The starting design was an antibody Fv directed against a PemK/MazF family toxin from a Micrococcales type II toxin-antitoxin system.

Target sequence: MRAVPNNVAENGDVYRVHRDATLDGDDTKTSRPVVCVSMSPHDPVAWKGLPRITTTSMPGDLPSPATPDMPFTRDGHWTLRFLRAVRKDLTGDPALCSFLGTLSEPAKTEALKYYRGRNGTAAG

Starting design: VH: EVQLEESGPELVRPGTSVKISCKASGYTFIDHDIGWVKQRPGHGFEWIGDIDPDNGLTTNNEKFRGKAILTADTSSSTAYMQLSSLTSEDSAVYFCARINGKYDAMDYWGQGTSVTVSS VL: DIVLTQAAFSNPVTLGASASISCRSSKSLLNFKGKNRLYWYLQKPGQSPQLLIYQGSNRASGAPDRFSGSGSGTDFTLRISRVEAEDVGVYYCAQSFRYPHTFGGGTKLEIK

Structure prediction before any mutation:
Amino acid sequence: MRAVPNNVAENGDVYRVHRDATLDGDDTKTSRPVVCVSMSPHDPVAWKGLPRITTTSMPGDLPSPATPDMPFTRDGHWTLRFLRAVRKDLTGDPALCSFLGTLSEPAKTEALKYYRGRNGTAAG
Amino acid sequence: EVQLEESGPELVRPGTSVKISCKASGYTFIDHDIGWVKQRPGHGFEWIGDIDPDNGLTTNNEKFRGKAILTADTSSSTAYMQLSSLTSEDSAVYFCARINGKYDAMDYWGQGTSVTVSS
Amino acid sequence: DIVLTQAAFSNPVTLGASASISCRSSKSLLNFKGKNRLYWYLQKPGQSPQLLIYQGSNRASGAPDRFSGSGSGTDFTLRISRVEAEDVGVYYCAQSFRYPHTFGGGTKLEIK
């Protein structure tokens, strides 16, 4: 477990996020890994992140294999289908969020492109 | 019928380690965290930590850092807790419990494992 | 750490009467979504704990309807109407509002 000096998520950072730190509806899981893909000063309340799921992949989910650079024991997927809004003021609360690390390249760039491709680099 | 079956009682010497198992049945193992608690007379219940079998991540009480290590084996639907460097303070009944993620409640409990550390 | 305070014993009750058990938290357990992260467990003699009440006031599946929970924030009450012999045991409150999760010291229900 690593302390994060500024307690502020940056794009590519992965947190274990308790559902009580999110603005979203209840989850069947207490917490999930979430990668930050939009830390914007224009949203004073929350940053946006892709949750990691391991159950059913869907076309368009971004693979997240179990690799040595993250502490995951099973293959999974990052998904836009359940984009999370995580409270900025709760990200530094160790009772609700734990920093897991930052995605290495090329996974970090792929996650950010995946999010941005849905939000405005195409006409849709 | 959700069931959590813990391993049997342990009588062990100080300075050794013990590994307690918690075999789950009656539900999909990776869908729920497993929590571990310690019960001693006069000390009530102490939460040790939780493990998410879906990804192997744990949340640990700092009081048990270096003492308790939580793992899970999804192929056998079994969670484990290893206690190391045992002292008389570790003599207790240890419970595993399934956590209902929607409510953060321990809705099903194992039968408890008695650990006795004697010199 | 959040401290949950319970009296060690309830007032003794006659079978069929009502009992109340209190739990006081050192900090509010009400999260920003309006949920109280407070739980009640019963440990009968020689048994594992069983969940009775979740999130302050919701009865767990399998808990008899004579058990009810009330309160919010820092003060919580478990009420048992029509106490039965099988209700003998120790009642614990517990919180999941902040890590480390903590338990009250337990309240032993006595029948006179």

All structures and effects on binding came from computation rather than experiment. Binder residues are marked HC (heavy chain) or LC (light chain) and numbered sequentially along each chain; unmarked residues are the target's.

CDR-H2 lay against a basic surface, pairing HC Asp52 with Lys29 and HC Asp54 with Arg74, while HC Leu57 met a hydrophobic patch around Phe72. CDR-H3 reached His18, Arg19 and Thr30, CDR-L1 gathered around Asp20, and CDR-L3 rested on Ala95. Each trial was compared with the best design so far, termed the reference.

## Trial 1

HC L57I + LC F32Y altered a leucine touching Arg16, Pro71, Phe72 and Leu100, and a phenylalanine touching Asp20, Arg87 and Leu90. The predicted grip loosened, and the reference stood. No reliable structure emerged to explain the loss or assign it to either mutation.

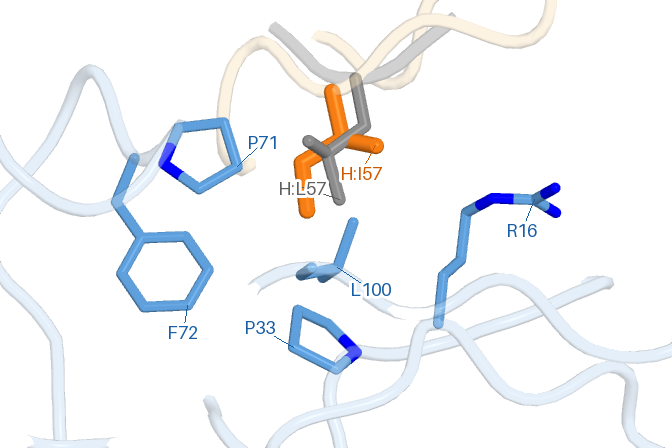
HC L57I is shown with Arg16, Pro71, Phe72 and Leu100, the old side chain in gray, the new in orange and target residues in blue. Only one of the repeated predictions is pictured each time, with dashes for its possible hydrogen bonds; the text goes by what most predictions agree on, which may be fewer bonds.

## Trial 2

LC F32W enlarged the ring lying against Asp20, Arg87 and Leu90. It was predicted to favor binding and entered the reference. Tryptophan kept those contacts, reached Leu23 and hydrogen-bonded to the Asp20 backbone, suggesting that both its broader surface and its ring NH helped.

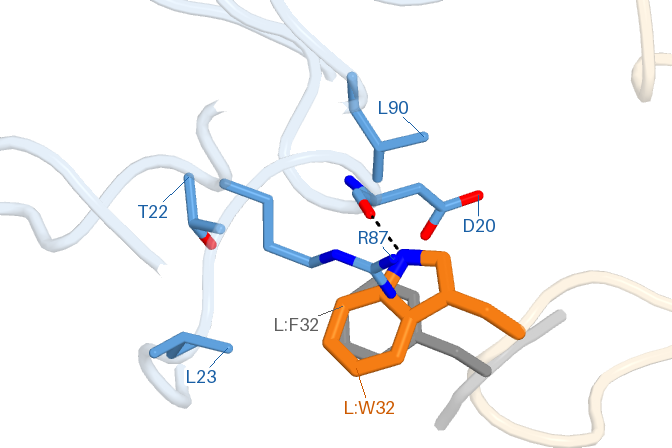
LC F32W is shown with Asp20, Leu23, Arg87 and Leu90.

## Trial 3

HC T59I + HC A105G replaced a threonine hydrogen-bonded to Arg16 and an alanine without persistent target contact. The pair was a predicted improvement and was retained. Isoleucine packed against Arg16, whose long side chain offers nonpolar surface, while glycine remained unengaged. That packing may explain the gain, although neither mutation was tested alone.

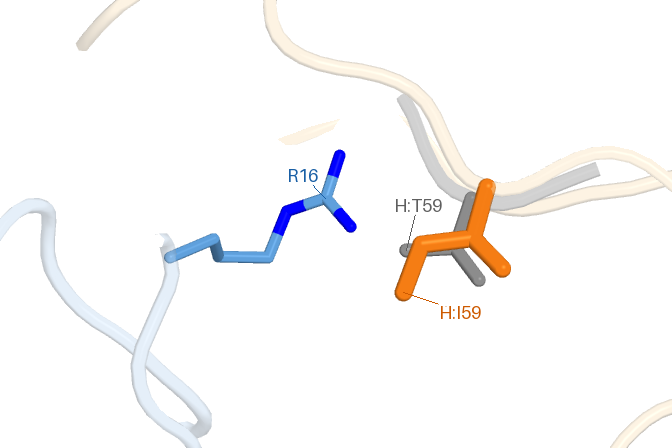
HC T59I is shown with Arg16.

## Trial 4

HC Y103H changed a residue that only grazed Arg19. The computed effect was favorable, and the mutation was kept. Histidine touched Arg19 just as lightly, but a backbone hydrogen bond from HC Gly56 to Thr73, seen in the starting design, returned. Any structural benefit was probably indirect.

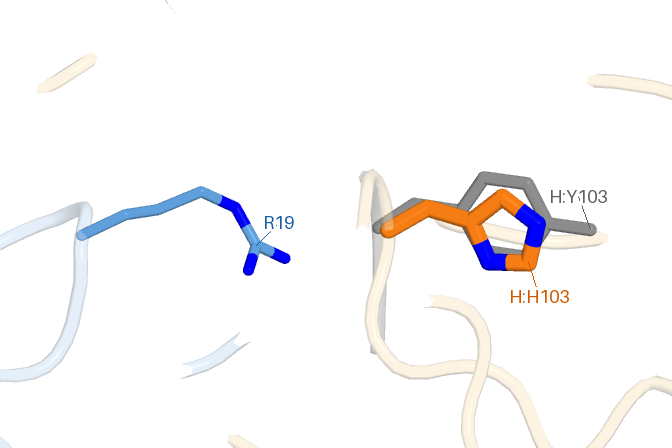
HC Y103H is shown with Arg19.

## Trial 5

HC D54M + LC K33R replaced an aspartate bonded to Thr54 and Arg74, and a lysine touching Asp20 and the Arg19 and Thr22 backbones. Predicted affinity fell sharply, and the pair was discarded. Methionine lay against Lys29 and Thr54 without the former salt bridge or hydrogen bonds, and HC Gly56 released Thr73. Arginine still found backbone partners in Thr22, Leu23 and Asp24, making methionine the likelier cause.

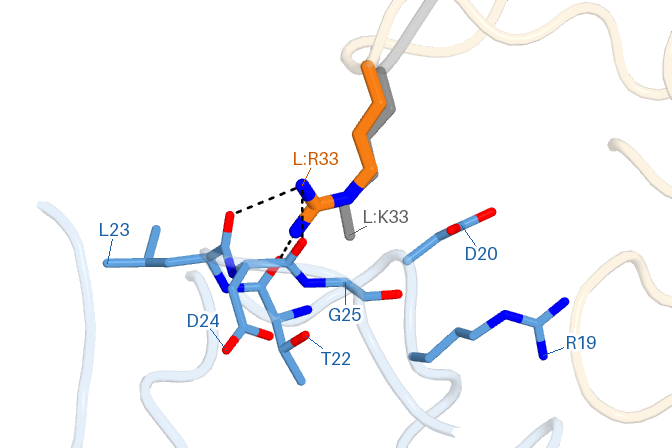
LC K33R is shown with Arg19, Thr22, Leu23 and Asp24.

## Trial 6

HC N55D placed a charge on a residue whose backbone hydrogen-bonded to Thr73. The modelled grip loosened greatly, leaving the reference unchanged. The complex could not be placed reliably, so contacts offered no explanation.

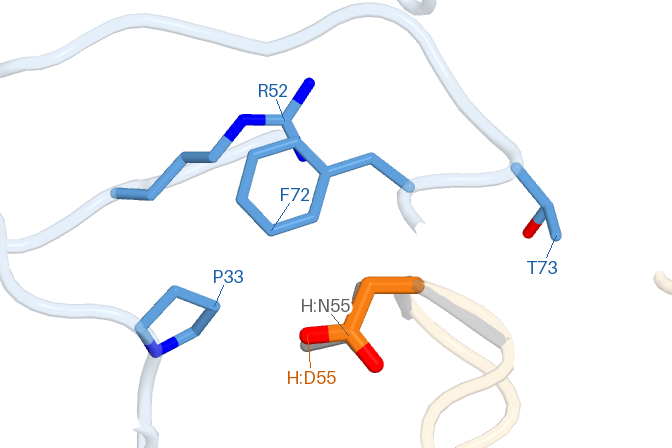
HC N55D is shown with Pro33, Arg52, Phe72 and Thr73.

## Trial 7

LC Y99R removed a ring resting on Pro94 and Ala95. Its predicted influence was neutral, and it was not retained. Arginine hydrogen-bonded to the Pro94 backbone but approached Arg16, where repulsion may have cancelled the benefit.

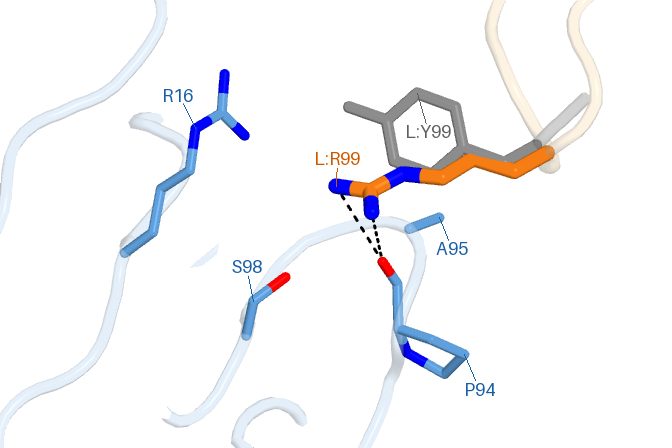
LC Y99R is shown with Arg16, Pro94 and Ala95.

## Trial 8

HC G56Y added bulk where the glycine backbone bonded to Thr73. This was a large predicted setback and was rejected. Tyrosine packed against Thr73 and HC Ile30 gained contact with Thr55, but the backbone hydrogen bonds from HC positions 54–56 to Thr73 and Arg74 disappeared. Glycine probably permitted a turn that tyrosine distorted.

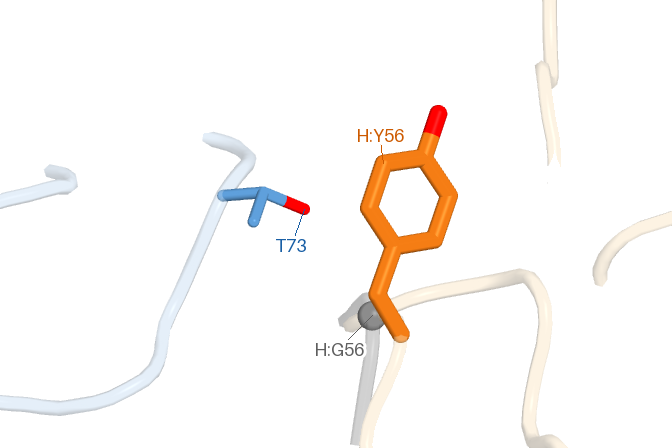
HC G56Y is shown with Thr73.

## Trial 9

LC K33R, now alone, replaced the lysine contacting Arg19, Asp20 and Thr22. The computed effect was neutral, and lysine stayed. Arginine formed a salt bridge with Asp20 and bonded to the Thr22 and Leu23 backbones, apparently an even exchange. This pointed to HC D54M as the source of the loss in trial 5.

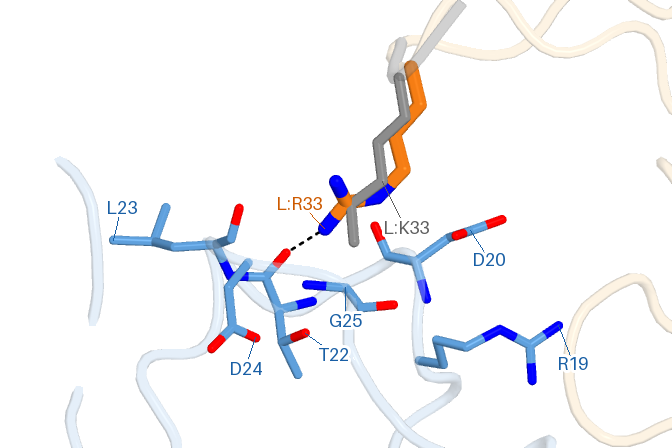
LC K33R is shown with Arg19, Asp20, Thr22 and Leu23.

## Trial 10

HC L57V + LC Y99H shortened the leucine on the Phe72 patch and the tyrosine on Pro94 and Ala95. Predicted affinity improved, and both entered the reference. Valine kept Arg16, Phe72 and Leu100 but left Pro71, while histidine kept only Ala95. HC Asn55 gained packing against Pro33, and HC Gly56 lost its Thr73 bond. The loop may have settled more comfortably, but neither mutation could be credited separately.

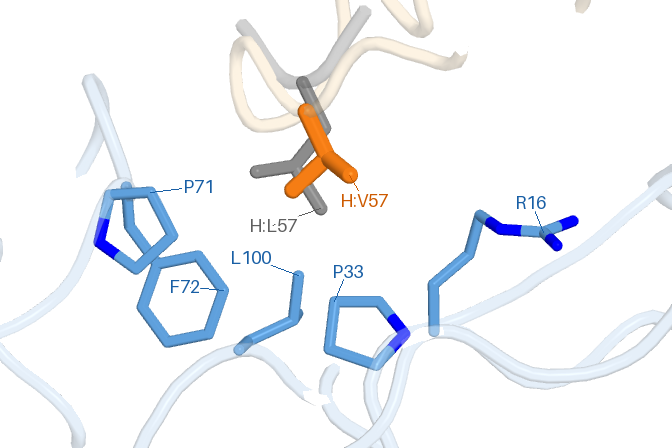
HC L57V is shown with Arg16, Pro33, Pro71, Phe72 and Leu100.

## Trial 11

HC D54E + HC D104Y changed two aspartates, the first engaging Thr54 and Arg74, the second His18, Arg19 and Thr30. The predicted grip weakened greatly, and neither was kept. Glutamate held Thr54 but traded Arg74 for salt bridges with Lys29 and Arg32. Tyrosine merely packed where aspartate had made hydrogen bonds and a salt bridge. Neighboring contacts also shifted, and the new interactions apparently could not replace the old, although each mutation's share remained unresolved.

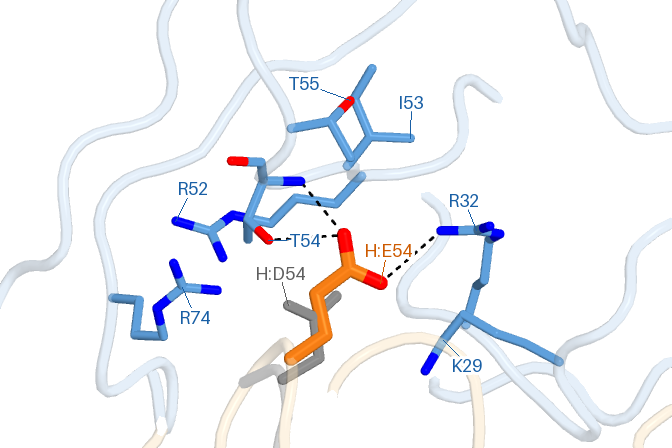
HC D54E is shown with Lys29, Arg32, Thr54 and Arg74.

## Trial 12

HC G101K added a side chain to a glycine hydrogen-bonded to Arg19. It had a neutral influence on modelled binding and was dropped. The bond persisted, presumably because it required only the binder's backbone.

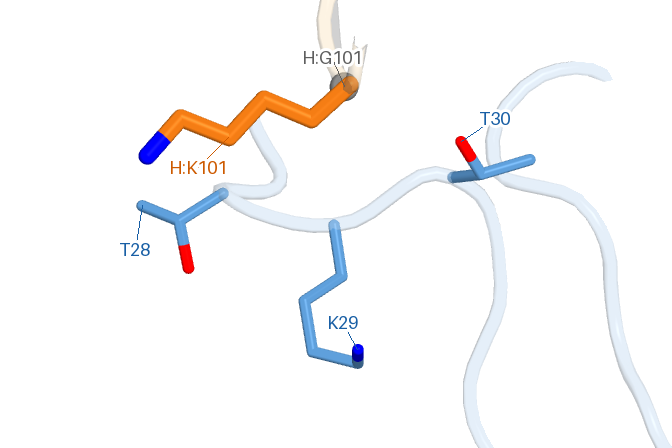
HC G101K is shown with Thr28, Lys29 and Thr30.

## Trial 13

LC W32S + LC H99P replaced the tryptophan spanning Asp20, Leu23, Arg87 and Leu90, and the histidine on Ala95. The pair was a predicted setback, so the reference stood. Proline packed against Pro94 and Ala95, whereas serine made only glancing contact and LC Lys33 lost its Arg19 bond. Removal of the indole was the likelier cause, though it was not isolated.

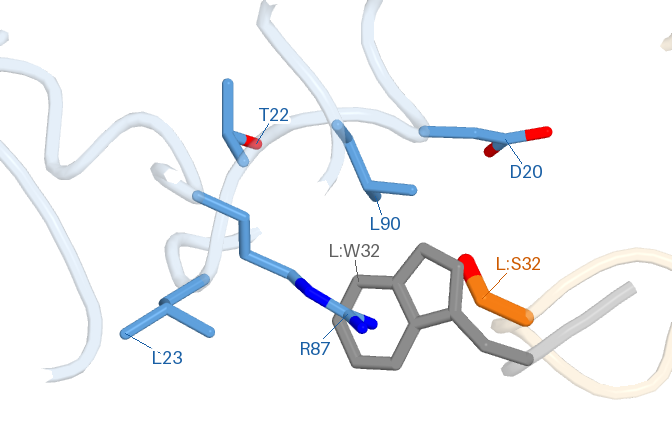
LC W32S is shown with Asp20, Leu23, Arg87 and Leu90.

## Trial 14

HC D31S removed a charge that only brushed Thr28 and Lys29. The predicted effect was neutral, and aspartate remained. Serine was equally peripheral, suggesting that the charge contributed little.

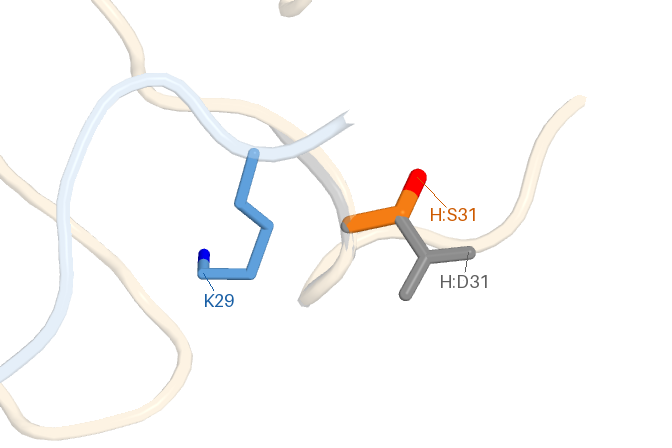
HC D31S is shown with Lys29.

## Trial 15

HC D31E lengthened the same aspartate near Thr28 and Lys29. Computed affinity was essentially unchanged, and the reference stood. Although LC Trp32 gained contact with Thr22, glutamate still scarcely reached the target, consistent with a marginal position.

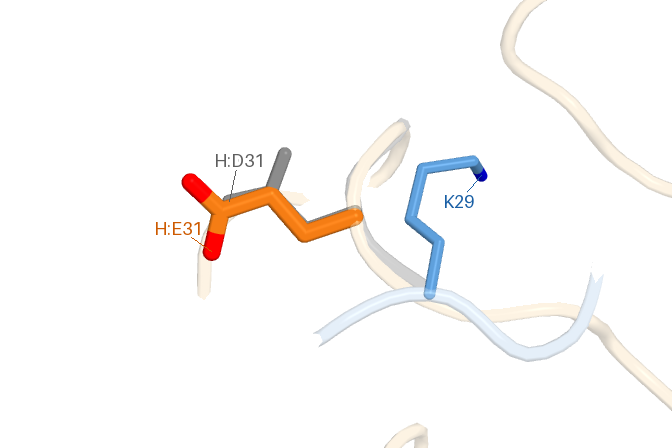
HC D31E is shown with Lys29.

## Trial 16

HC N55D recurred in the newer reference, where asparagine touched Pro33 as well as Thr73. The predicted grip again loosened greatly, and asparagine stayed. Aspartate kept the Thr73 bonds and lost Pro33, while both it and HC Asp52 gained salt bridges with Arg16. These contacts did not explain so large a loss; the cost of desolvating another charge in an already acidic loop might account for both trials.

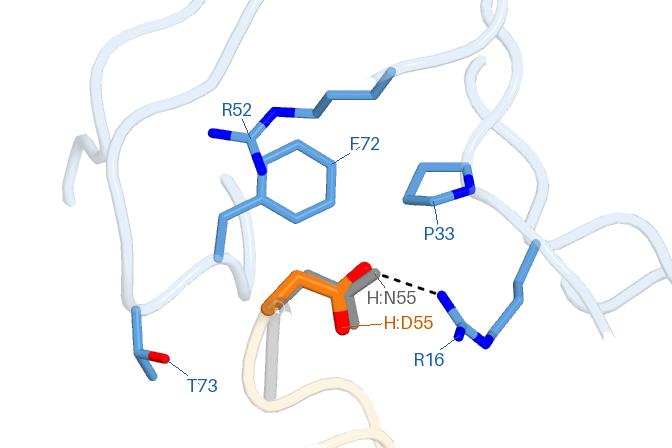
HC N55D is shown with Arg16, Pro33 and Thr73.

## Trial 17

HC I30Q replaced an isoleucine whose backbone bonded to Lys29. Its predicted influence was neutral, and it was not adopted. Glutamine preserved the bond, suggesting that the side chain mattered little.

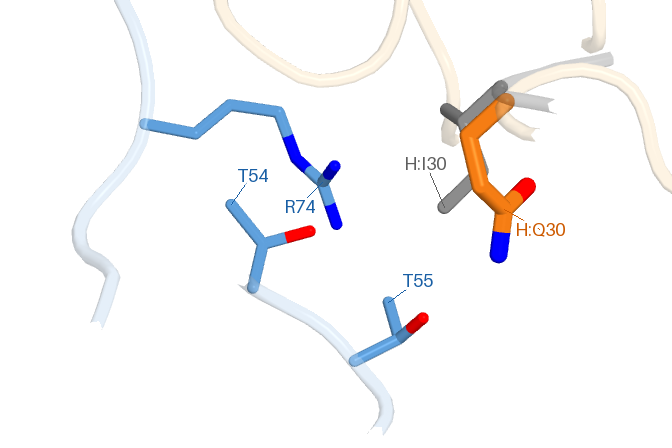
HC I30Q is shown with Thr54, Thr55 and Arg74.

## The resulting design

The best design was the reference established in trial 10, carrying HC L57V + T59I + Y103H + A105G and LC F32W + Y99H. Its predicted binding was far better than that of the starting design, and its interface was modelled with confidence.

Final sequence: VH: EVQLEESGPELVRPGTSVKISCKASGYTFIDHDIGWVKQRPGHGFEWIGDIDPDNGVTINNEKFRGKAILTADTSSSTAYMQLSSLTSEDSAVYFCARINGKHDGMDYWGQGTSVTVSS VL: DIVLTQAAFSNPVTLGASASISCRSSKSLLNWKGKNRLYWYLQKPGQSPQLLIYQGSNRASGAPDRFSGSGSGTDFTLRISRVEAEDVGVYYCAQSFRHPHTFGGGTKLEIK

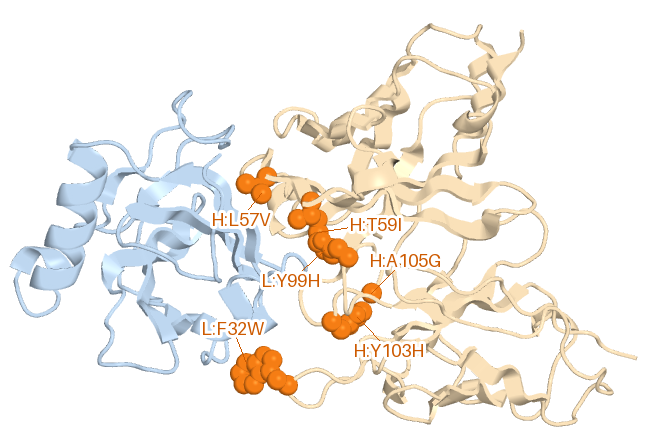
The final complex is shown with the target in pale blue, the binder in pale orange and the mutated side chains as orange spheres.

The predictions favored an interface carried by CDR-H2, CDR-L1 and CDR-H3. In CDR-H2, this meant a short acid at HC 54 for Thr54 and Arg74, neutral asparagine at HC 55, glycine at HC 56, and aliphatic residues at HC 57 and HC 59 against Arg16. In CDR-L1, it meant tryptophan at LC 32 and either lysine or arginine at LC 33 to bond with the target's backbone. In CDR-H3, histidine was preferred to tyrosine at HC 103, and HC Asp104 linked His18, Arg19 and Thr30. Support for the choices at HC 54, 57, 59 and 104 came from paired mutations and was less direct.

HC 30, 31 and 101 tolerated the substitutions tried, without predicted gain. The predictions argued against an acid at HC 55, bulk at HC 56 and, more tentatively, a small residue at LC 32 or replacement of the aspartates at HC 54 and HC 104. Even on this basic surface, they favored preserving the existing hydrogen-bond geometry over simply adding salt bridges.